Fitting a minibinder to a bacterial DUF6876 protein

A tryptophan sits on a helix of the target, a bacterial DUF6876 domain-containing protein, with a tyrosine and an aspartate nearby. This is the surface faced by our binder, a helical protein of 92 residues.

Target sequence: MKGHKMHLEIQDLSQFTGTQYWYKNSLFPGYTYTDGVKYVATQANAYWLMDAILSHQLIPKVKRELFQQWTLTLTENSAAVLVCDDGNDNVVMQIHIAFTDFPLSEIKMYLTNKVLLLPSEY

Starting binder: MDADDDDDDDLFDEDISEFLKKLRKGFKKFFKRNDDGDRDEALAKYFRNMFEVLENIMEKFAEDDDDETKEMRRIFRRLLKIFDREAERRRA

Here is the predicted structure of the unmutated complex.
């Protein structure tokens, strides 16, 4: 898409109730992602977010969590916080992002069984 | 060729702290060149965010097992090769 707006609204995510394809991540090929995650990555120019989440699997305390909830939350001055929790409100990892143009104030992704997916696809 | 590790090890032979300083300096120069609306702007945004993340992860490995550090170096090599491939494709 060539334009000055990213076309992603929260309602667009609910259409993804499952996935038809599993796409192999090029940087971390042991992981795959769903149609919903691909939609977010392409529409929000957010392949960096997918790769950020997957690169944290190099950290043992993150990798050993069988179910991971990753939440990106926009803060002031185009900054954001990226948080991994175990699905039970126990924070495992928190990362500050200095600058992002991600178009939603918040997005969640789940990582389980080496598949990155949207909550609506779980 | 099994000796490819020597080239990559030369990139990461130095102290992690000194490596991170060189990495920041190189990417600061790269980001400045692309801030003016270069046709590689999307790629520059990706690397800006991704290298900040990888830098933070690398700092956590400063005192940890060399196996994780070696795997992290392998990831950086792969990322740089992807960047070079995309840059060449866009110049063609």
């Amino acid at each position: 898409m060539k334009g000055h707006k990213m076309h992603l609204e929260i309602q667009d995510l609910s259409q993804f109730t499952g996935t038809q394809y599993w796409y192999k991540n090029s940087l971390f090929p042991g992981y795959t992602y769903t149609d919903g995650v691909k939609y977010v990555a392409t529409q929000a120019n957010a392949y960096w977010l997918m790769d950020a989440i997957l690169s944290h699997q190099l950290i043992p305390k993150v990798k050993r969590e069988l179910f991971q909830q990753w939440t990106l939350t926009l803060t002031e001055n185009s900054a954001a916080v990226l948080v991994c929790d175990d699905g039970n409100d126990n924070v495992v990892m928190q990362i500050h992002i200095a600058f992002t143009d991600f178009p939603l104030s918040e997005i969640k992704m789940y990582l389980t069984n080496k598949v990155l997916l949207l909550p609506s696809e779980y | 060729m099994d000796a490819d590790d020597d080239d990559d090890d030369d990139l990461f032979d130095e102290d992690i702290s000194e490596f991170l300083k060189k990495l920041r300096k190189g990417f600061k120069k790269f980001f400045k060149r692309n801030d003016d609306g270069d046709r590689d702007e999307a790629l520059a945004k990706y690397f800006r965010n991704m290298f900040e993340v990888l830098e933070n992860i690398m700092e956590k490995f400063a005192e940890d097992d060399d196996d994780e550090t070696k795997e992290m170096r392998r990831i950086f090599r792969r990322l740089l090769k992807i960047f070079d491939r995309e840059a060449e494709r866009r110049r063609a």

The structures here are computed, and each outcome comes from comparing modelled interfaces rather than from measurement. Every trial edits the binder, starting from the best design so far. At the outset, the binder's second helix makes most of the contacts, including those with that tryptophan, the target's W48.

Problem: Assess whether Y46N+I57L+L79R is likely to gain or lose affinity for the target.

Solution: Likely to lose a great deal. The binder's Y46, on the second helix, lies against target Y47, W48 and D51 and hydrogen-bonds to D51. Its I57 meets target S55, H56 and I59, while L79, on the third helix, meets target L27. The variant has no reliable placement. Losing a ring and introducing a charge could both hurt, but the edits cannot be separated.

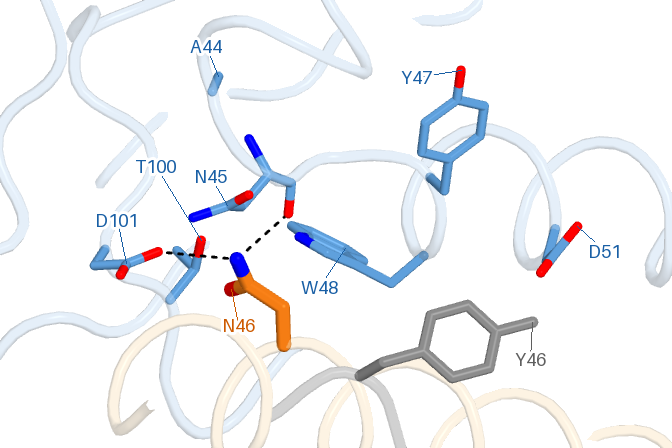
Y46N near target Y47, W48 and D51, with the old side chain gray, the new one orange and the target's residues blue. Only one of the repeated predictions is pictured each time, with dashes for its possible hydrogen bonds; the text goes by what most predictions agree on, which may be fewer bonds.

Problem: What verdict would you give F12I for binding the target?

Solution: Neutral; predicted binding is flat. The binder's F12 lies in a loop without lasting target contact, and isoleucine only grazes target L58. The starting design stays.

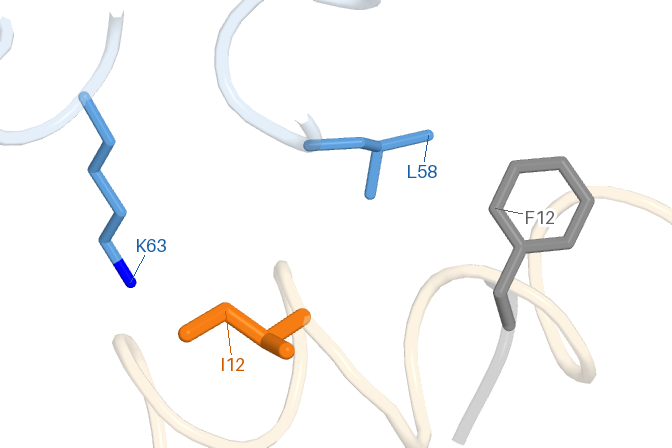
F12I near target L58 and K63, with the old binder laid onto the new pose.

Problem: Relative to the best design so far, would Y46E+L54R be expected to raise or lower binding?

Solution: Lower it sharply, most likely. Glutamate replaces the binder's ring with a negative charge beside target D51, and arginine replaces a second-helix leucine that only brushes target S55. No dependable pose remains. Charge repulsion is plausible, as is disruption of the binder's own packing.

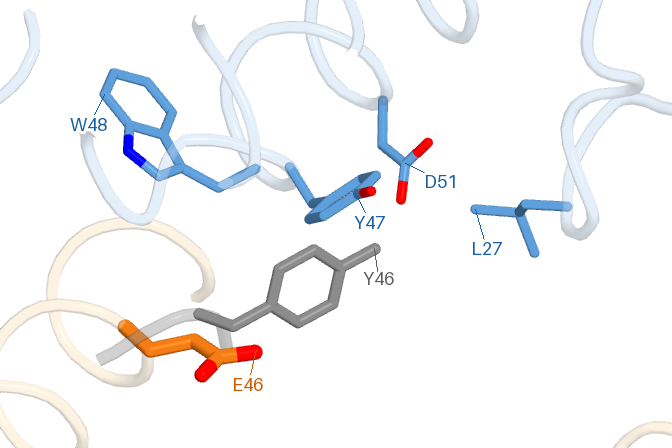
Y46E near target Y47, W48 and D51, with the variant laid onto the earlier design's pose.

Problem: Would E68K+L79I leave the binder holding the target any differently?

Solution: No, essentially no differently in the model. On the third helix, lysine rests against target P60, which glutamate only skimmed, and isoleucine keeps leucine's contact with target L27. Binder R48 also reaches target F99. The added contacts bring no evident benefit, and neither edit is kept.

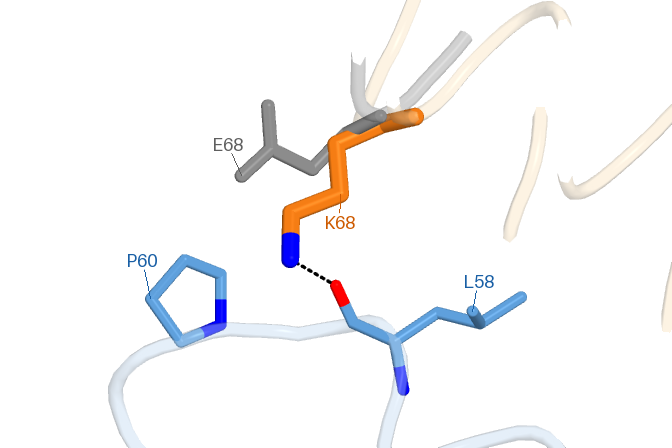
E68K near target L58 and P60.

Problem: Is Y46A+N56I likely to gain or lose affinity?

Solution: Likely to lose heavily. Alanine removes the ring and hydroxyl that engaged target Y47, W48 and D51. The binder's N56, further along the helix, had only slight contact with target I95 and H96. The variant cannot be placed with confidence. Suspicion falls on losing the tyrosine, though this trial does not isolate it.

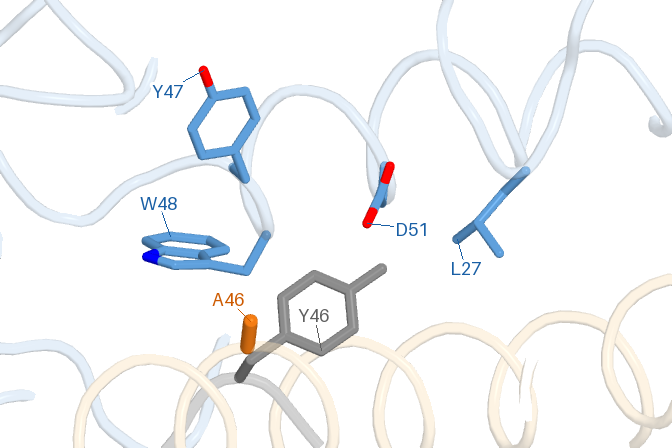
Y46A near target Y47, W48 and D51.

Problem: What is your verdict on M50E?

Solution: Unfavourable; predicted binding goes down. The binder's M50, one helical turn from its Y46, lies against target D51 and A52, and the variant has no trustworthy pose. Glutamate probably suits the spot poorly because it puts a negative charge beside an aspartate, where methionine offered uncharged packing.

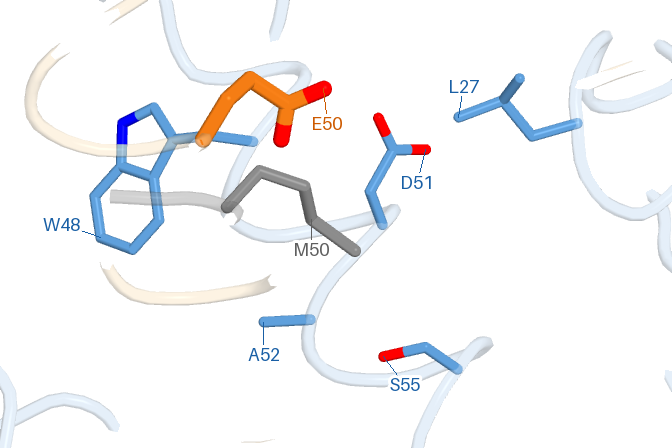
M50E near target W48, D51 and A52.

Problem: Would you expect K45H+L54K to raise or lower binding?

Solution: Lower it greatly, most likely. The binder's K45, on the second helix, forms a salt bridge with target D101, which a shorter, mostly neutral histidine is unlikely to maintain. Meanwhile, binder L54, hardly touching target S55, becomes charged. The model finds no convincing pose, and either edit could be responsible.

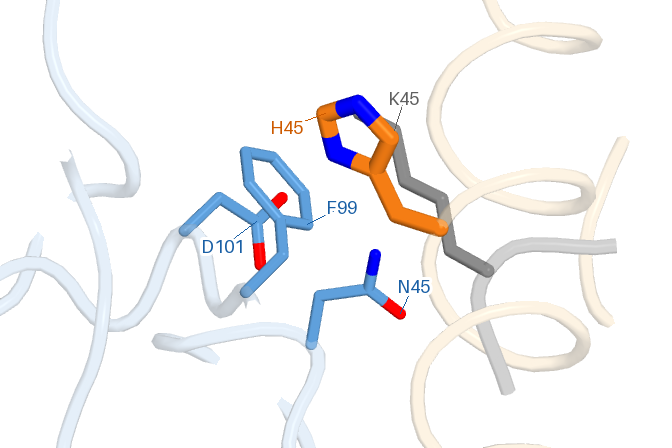
K45H near target N45, F99 and D101.

Problem: Would V53W make the binder hold the target any differently?

Solution: Yes, far more weakly, by prediction. The binder's V53 sits in the middle of the second helix, against target A52. With tryptophan, the complex has no reliable arrangement. The likely reason is space: the helices approach closely here, leaving too little room for a double ring.

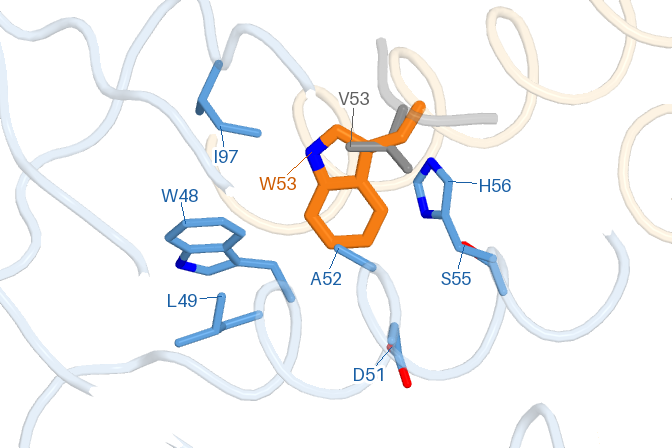
V53W near target W48, A52, H56 and I97.

Problem: Assess whether L11Y+F61L is likely to gain or lose affinity.

Solution: Likely to gain. The binder's loop position 11 has no lasting target contact with either side chain. Late in the second helix, L61 grazes target L58, where phenylalanine had no regular contact, and neighbouring binder K60 now reaches target I59. These modest changes hardly explain the gain. Both edits carry forward.

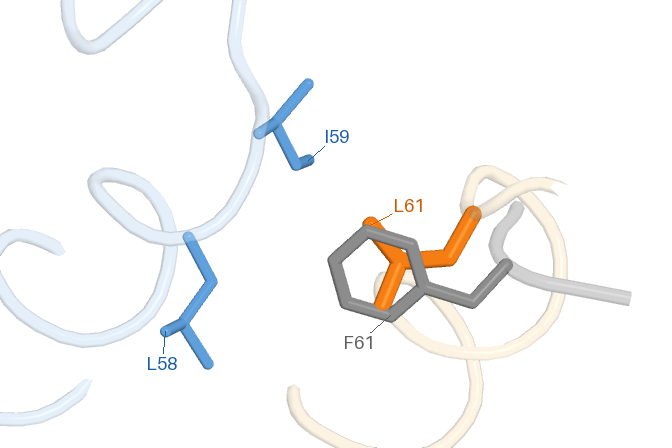
F61L near target L58 and I59.

Problem: What verdict would you give A42L+M72W?

Solution: Neutral; computed binding is flat. On the second helix, leucine brushes target N45 just as alanine did. On the third, tryptophan gives up methionine's contact with target L58. Larger side chains add no interface here, and neither is kept.

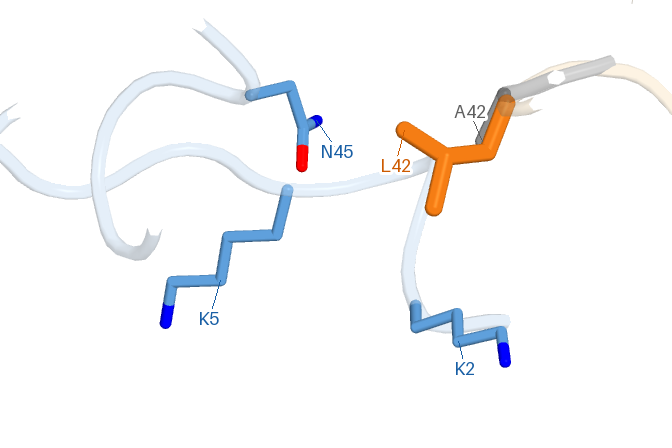
A42L near target K2, K5 and N45.

Problem: Relative to the best design so far, should K60Y raise or lower binding?

Solution: Neither; it would likely leave binding unchanged. Tyrosine keeps the lysine's packing against target I59 and M93, and adds packing and a hydrogen bond with target K61. An extra bond need not help, perhaps because water satisfies exposed polar groups equally well. The binder keeps its lysine.

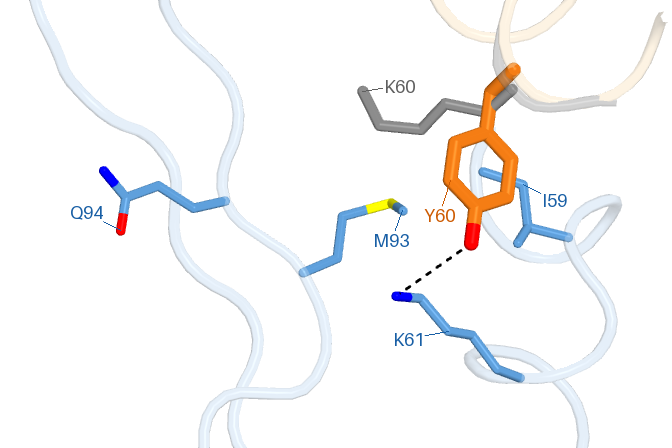
K60Y near target I59, K61 and M93.

Problem: Would N49Q+R90W change how the binder holds the target?

Solution: Yes, it is predicted to bind more strongly. On the second helix, glutamine retains asparagine's contact with target W48 and, being one carbon longer, can hydrogen-bond to the backbone of target F99. Binder position 90 engages the target neither before nor after. The pose shifts: binder F27 meets target L27, binder M72 meets target P60, and binder N56 bonds to the target's H96 backbone, while binder K60 leaves target I59. Glutamine is a plausible cause, but was not tried alone. Both edits carry forward.

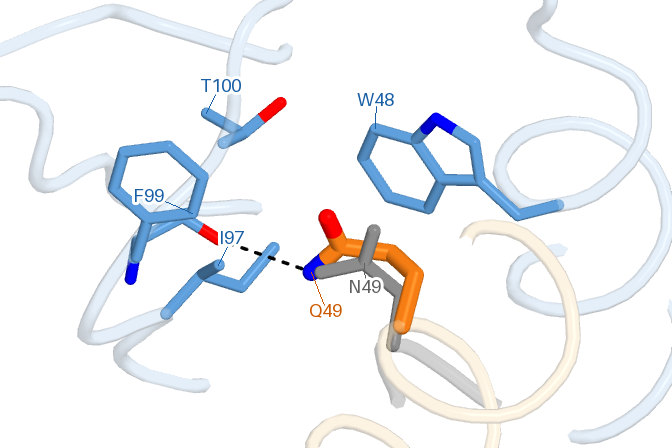
N49Q near target W48, F99 and T100.

Problem: Is F19W+Y46W+F83Q likely to gain or lose affinity?

Solution: Likely to lose substantially. On the first helix, W19 keeps phenylalanine's contact with target F28 and adds L58. The binder's W46 still meets target W48 and bonds to D51, but loses Y47, and its Q83 drops a faint contact with target L27. The binder moves, gaining some contacts but losing the bonds from its Q49 and N56 to the target backbone. Extra bulk may unseat it, though no single edit can be blamed.

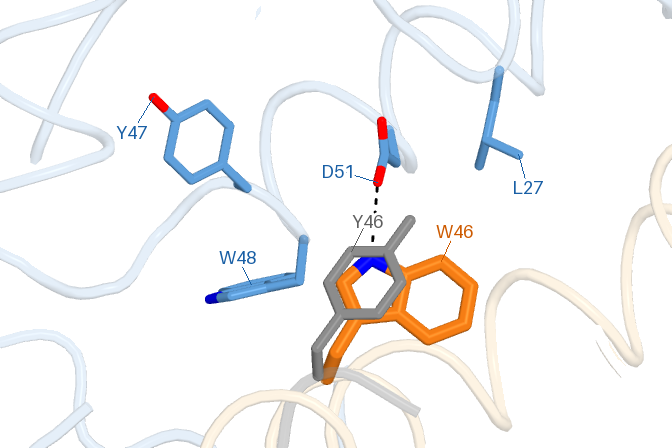
Y46W near target Y47, W48 and D51.

Problem: What is your verdict on D10E+K60H?

Solution: Unfavourable; modelled binding goes down. The binder's loop residue D10 forms a salt bridge with target K63, which glutamate loses despite having the same charge. Histidine keeps target M93 and adds I59, but the pose changes, costing binder N56 its backbone bond and binder M72 its contact with target P60. Position 60 tolerated tyrosine earlier, so simply losing lysine is an unlikely explanation.

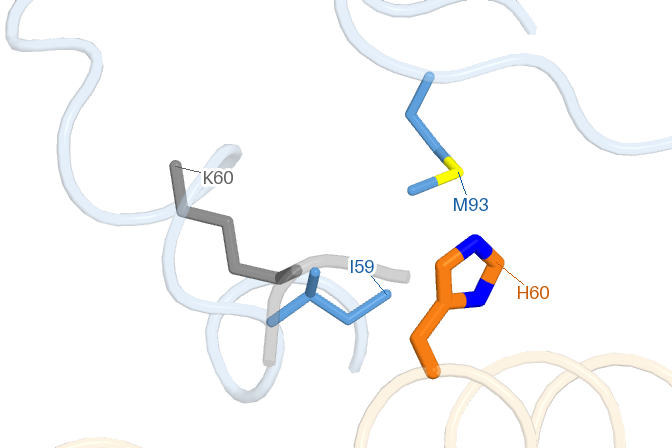
K60H near target I59 and M93, with the old binder laid onto the new pose.

Problem: Would D38P+I57S+A87W be expected to raise or lower binding?

Solution: Raise it, most likely. Binder positions 38, in a loop, and 87, on the third helix, lack lasting target contacts before and after. Serine gives up isoleucine's contact with target I59 but stays against H56 and hydrogen-bonds to it. Binder Q49, V53 and L61 gain target T100, I97 and M93 respectively, while binder F76 leaves target L58. A smaller residue may let the helix settle closer, although the credit cannot be divided. All three edits carry forward.

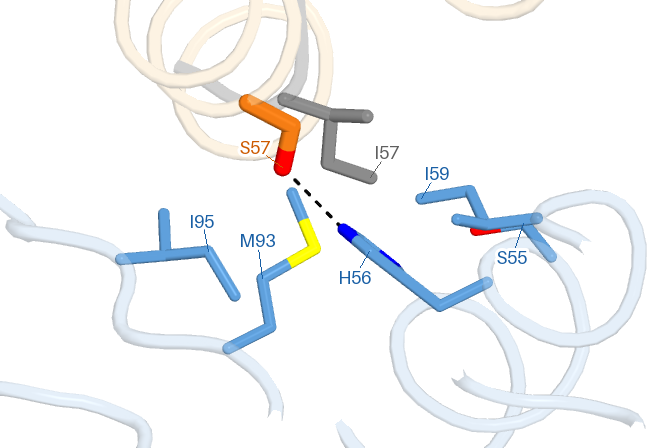
I57S near target H56, I59 and I95.

Problem: Would F19D+F30H+N56V leave the binder holding the target any differently?

Solution: Yes, more weakly in the model. On the first helix, aspartate keeps target L58 but loses F28, and histidine only skims target S26 and L27, where phenylalanine sat against L27. Valine meets target I95, but its side chain cannot replace asparagine's bond to the H96 backbone. Both thinner hydrophobic packing and the missing bond may contribute.

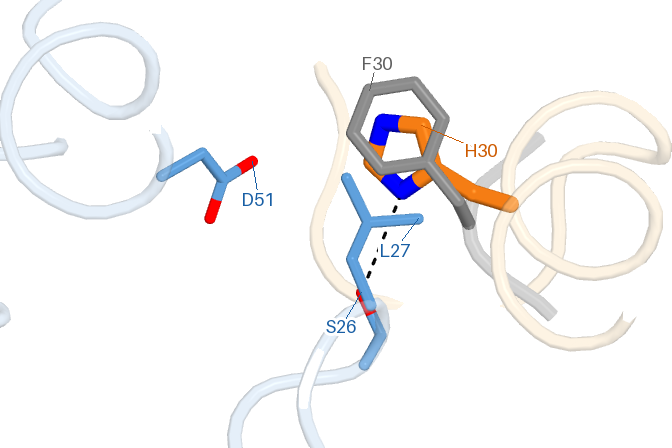
F30H near target S26 and L27.

Problem: Assess whether F12I+S57L is likely to gain or lose affinity.

Solution: Likely to lose a great deal. Binder position 12 has no lasting target contact either way. Leucine touches target S55, H56 and I59 but forfeits serine's hydrogen bond. The pose moves, separating binder L23 and F27 from target L27, and binder M50 from target A52. Since F12I alone was neutral in the starting design, leucine is the likelier cause. Isoleucine once fitted here, so bulk may be especially costly in the present arrangement.

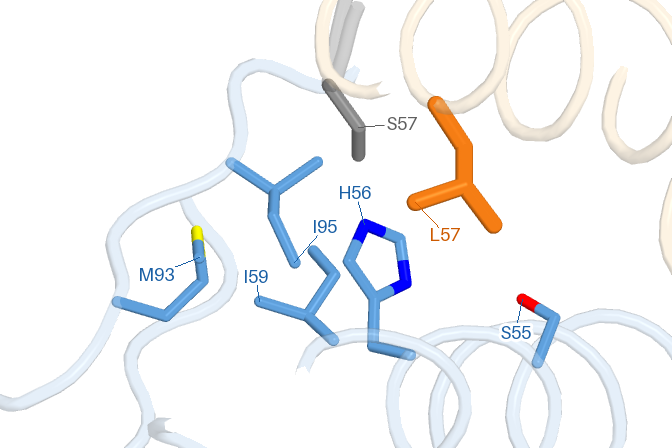
S57L near target S55, H56 and I59.

Problem: What verdict would you give E18K+D36L+K45N?

Solution: Unfavourable; predicted binding goes down. Binder positions 18, on the first helix, and 36, in a loop, show no regular target contact in either design. Asparagine only brushes target N45 and D101, ending lysine's salt bridge with D101. That is the most visible explanation, though the other edits also alter the binder's charge.

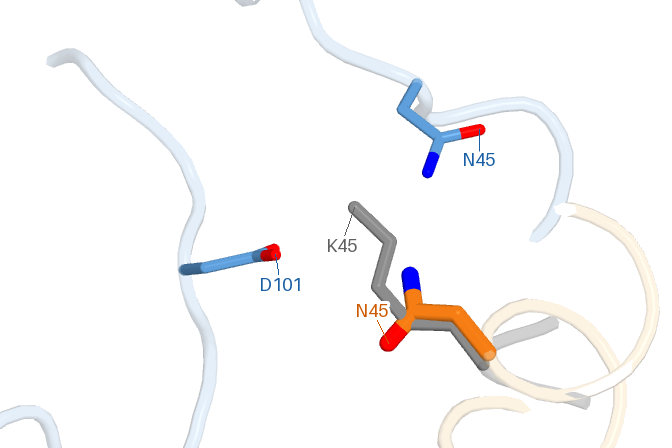
K45N near target N45 and D101.

Problem: Relative to the best design so far, would F76I be expected to raise or lower binding?

Solution: Raise it, most likely. On the third helix, phenylalanine lies against target H56 and I59, whereas isoleucine keeps only I59. Binder L20 gains target L58, binder P38 gains target Y47, and binder E52 bonds to the target's F99 backbone. Binder Q49 and M72 lose target T100 and P60 respectively. The smaller hydrophobic side chain probably lets the rest of the interface fit better. The edit is kept.

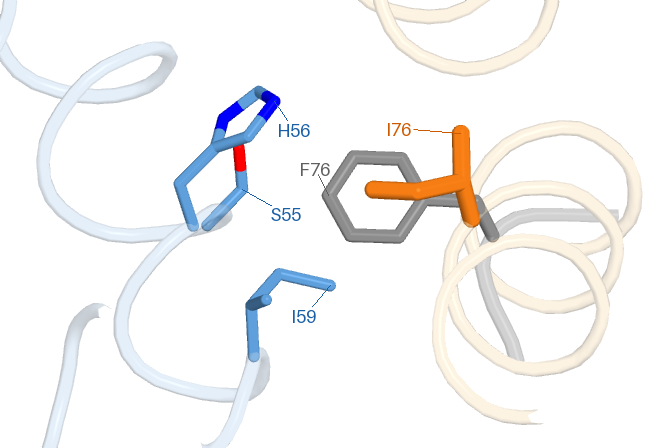
F76I near target S55, H56 and I59.

The best design overall carries L11Y+D38P+N49Q+I57S+F61L+F76I+A87W+R90W. It is predicted to bind far better than the start, with a confidently modelled interface.

Final binder: MDADDDDDDDYFDEDISEFLKKLRKGFKKFFKRNDDGPRDEALAKYFRQMFEVLENSMEKLAEDDDDETKEMRRIIRRLLKIFDREWERWRA

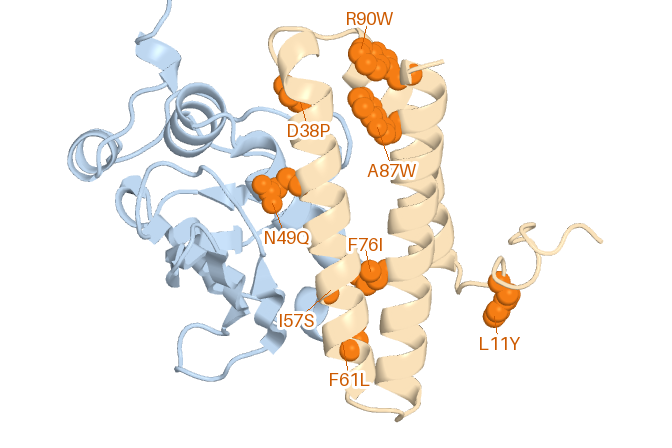
The whole final complex, with the target pale blue, the binder pale orange and the side chains that differ from the start as orange spheres.

The predictions favor a binder whose second helix fits closely along the target's W48, D51 and A52. They favor tyrosine at binder position 46, packing against target Y47 and W48 and bonding to D51; every variant replacing it fared far worse, though each carried other edits. Position 50 suits uncharged methionine, position 53 a small hydrophobic residue, and position 45 a lysine that reaches target D101.

Along the target's strand and adjoining loop, the modelled interface relies on polar side chains: binder Q49, E52 and N56 bond to the target backbone between H96 and F99, and binder S57 bonds to target H56. The flanking helices supply hydrophobic cover, with binder F19, L23, F27 and F30 over target L27 and F28, and binder I75, I76 and L79 around target L58 and I59.

The predictions argue against acidic side chains facing target D51, bulk at binder position 53 and probably 57, and polar replacements for the first helix's phenylalanines. Variants with a charge at binder position 54 also fared poorly, though never with that edit alone. Close fit appears to matter more than side-chain size or added contacts at the rim.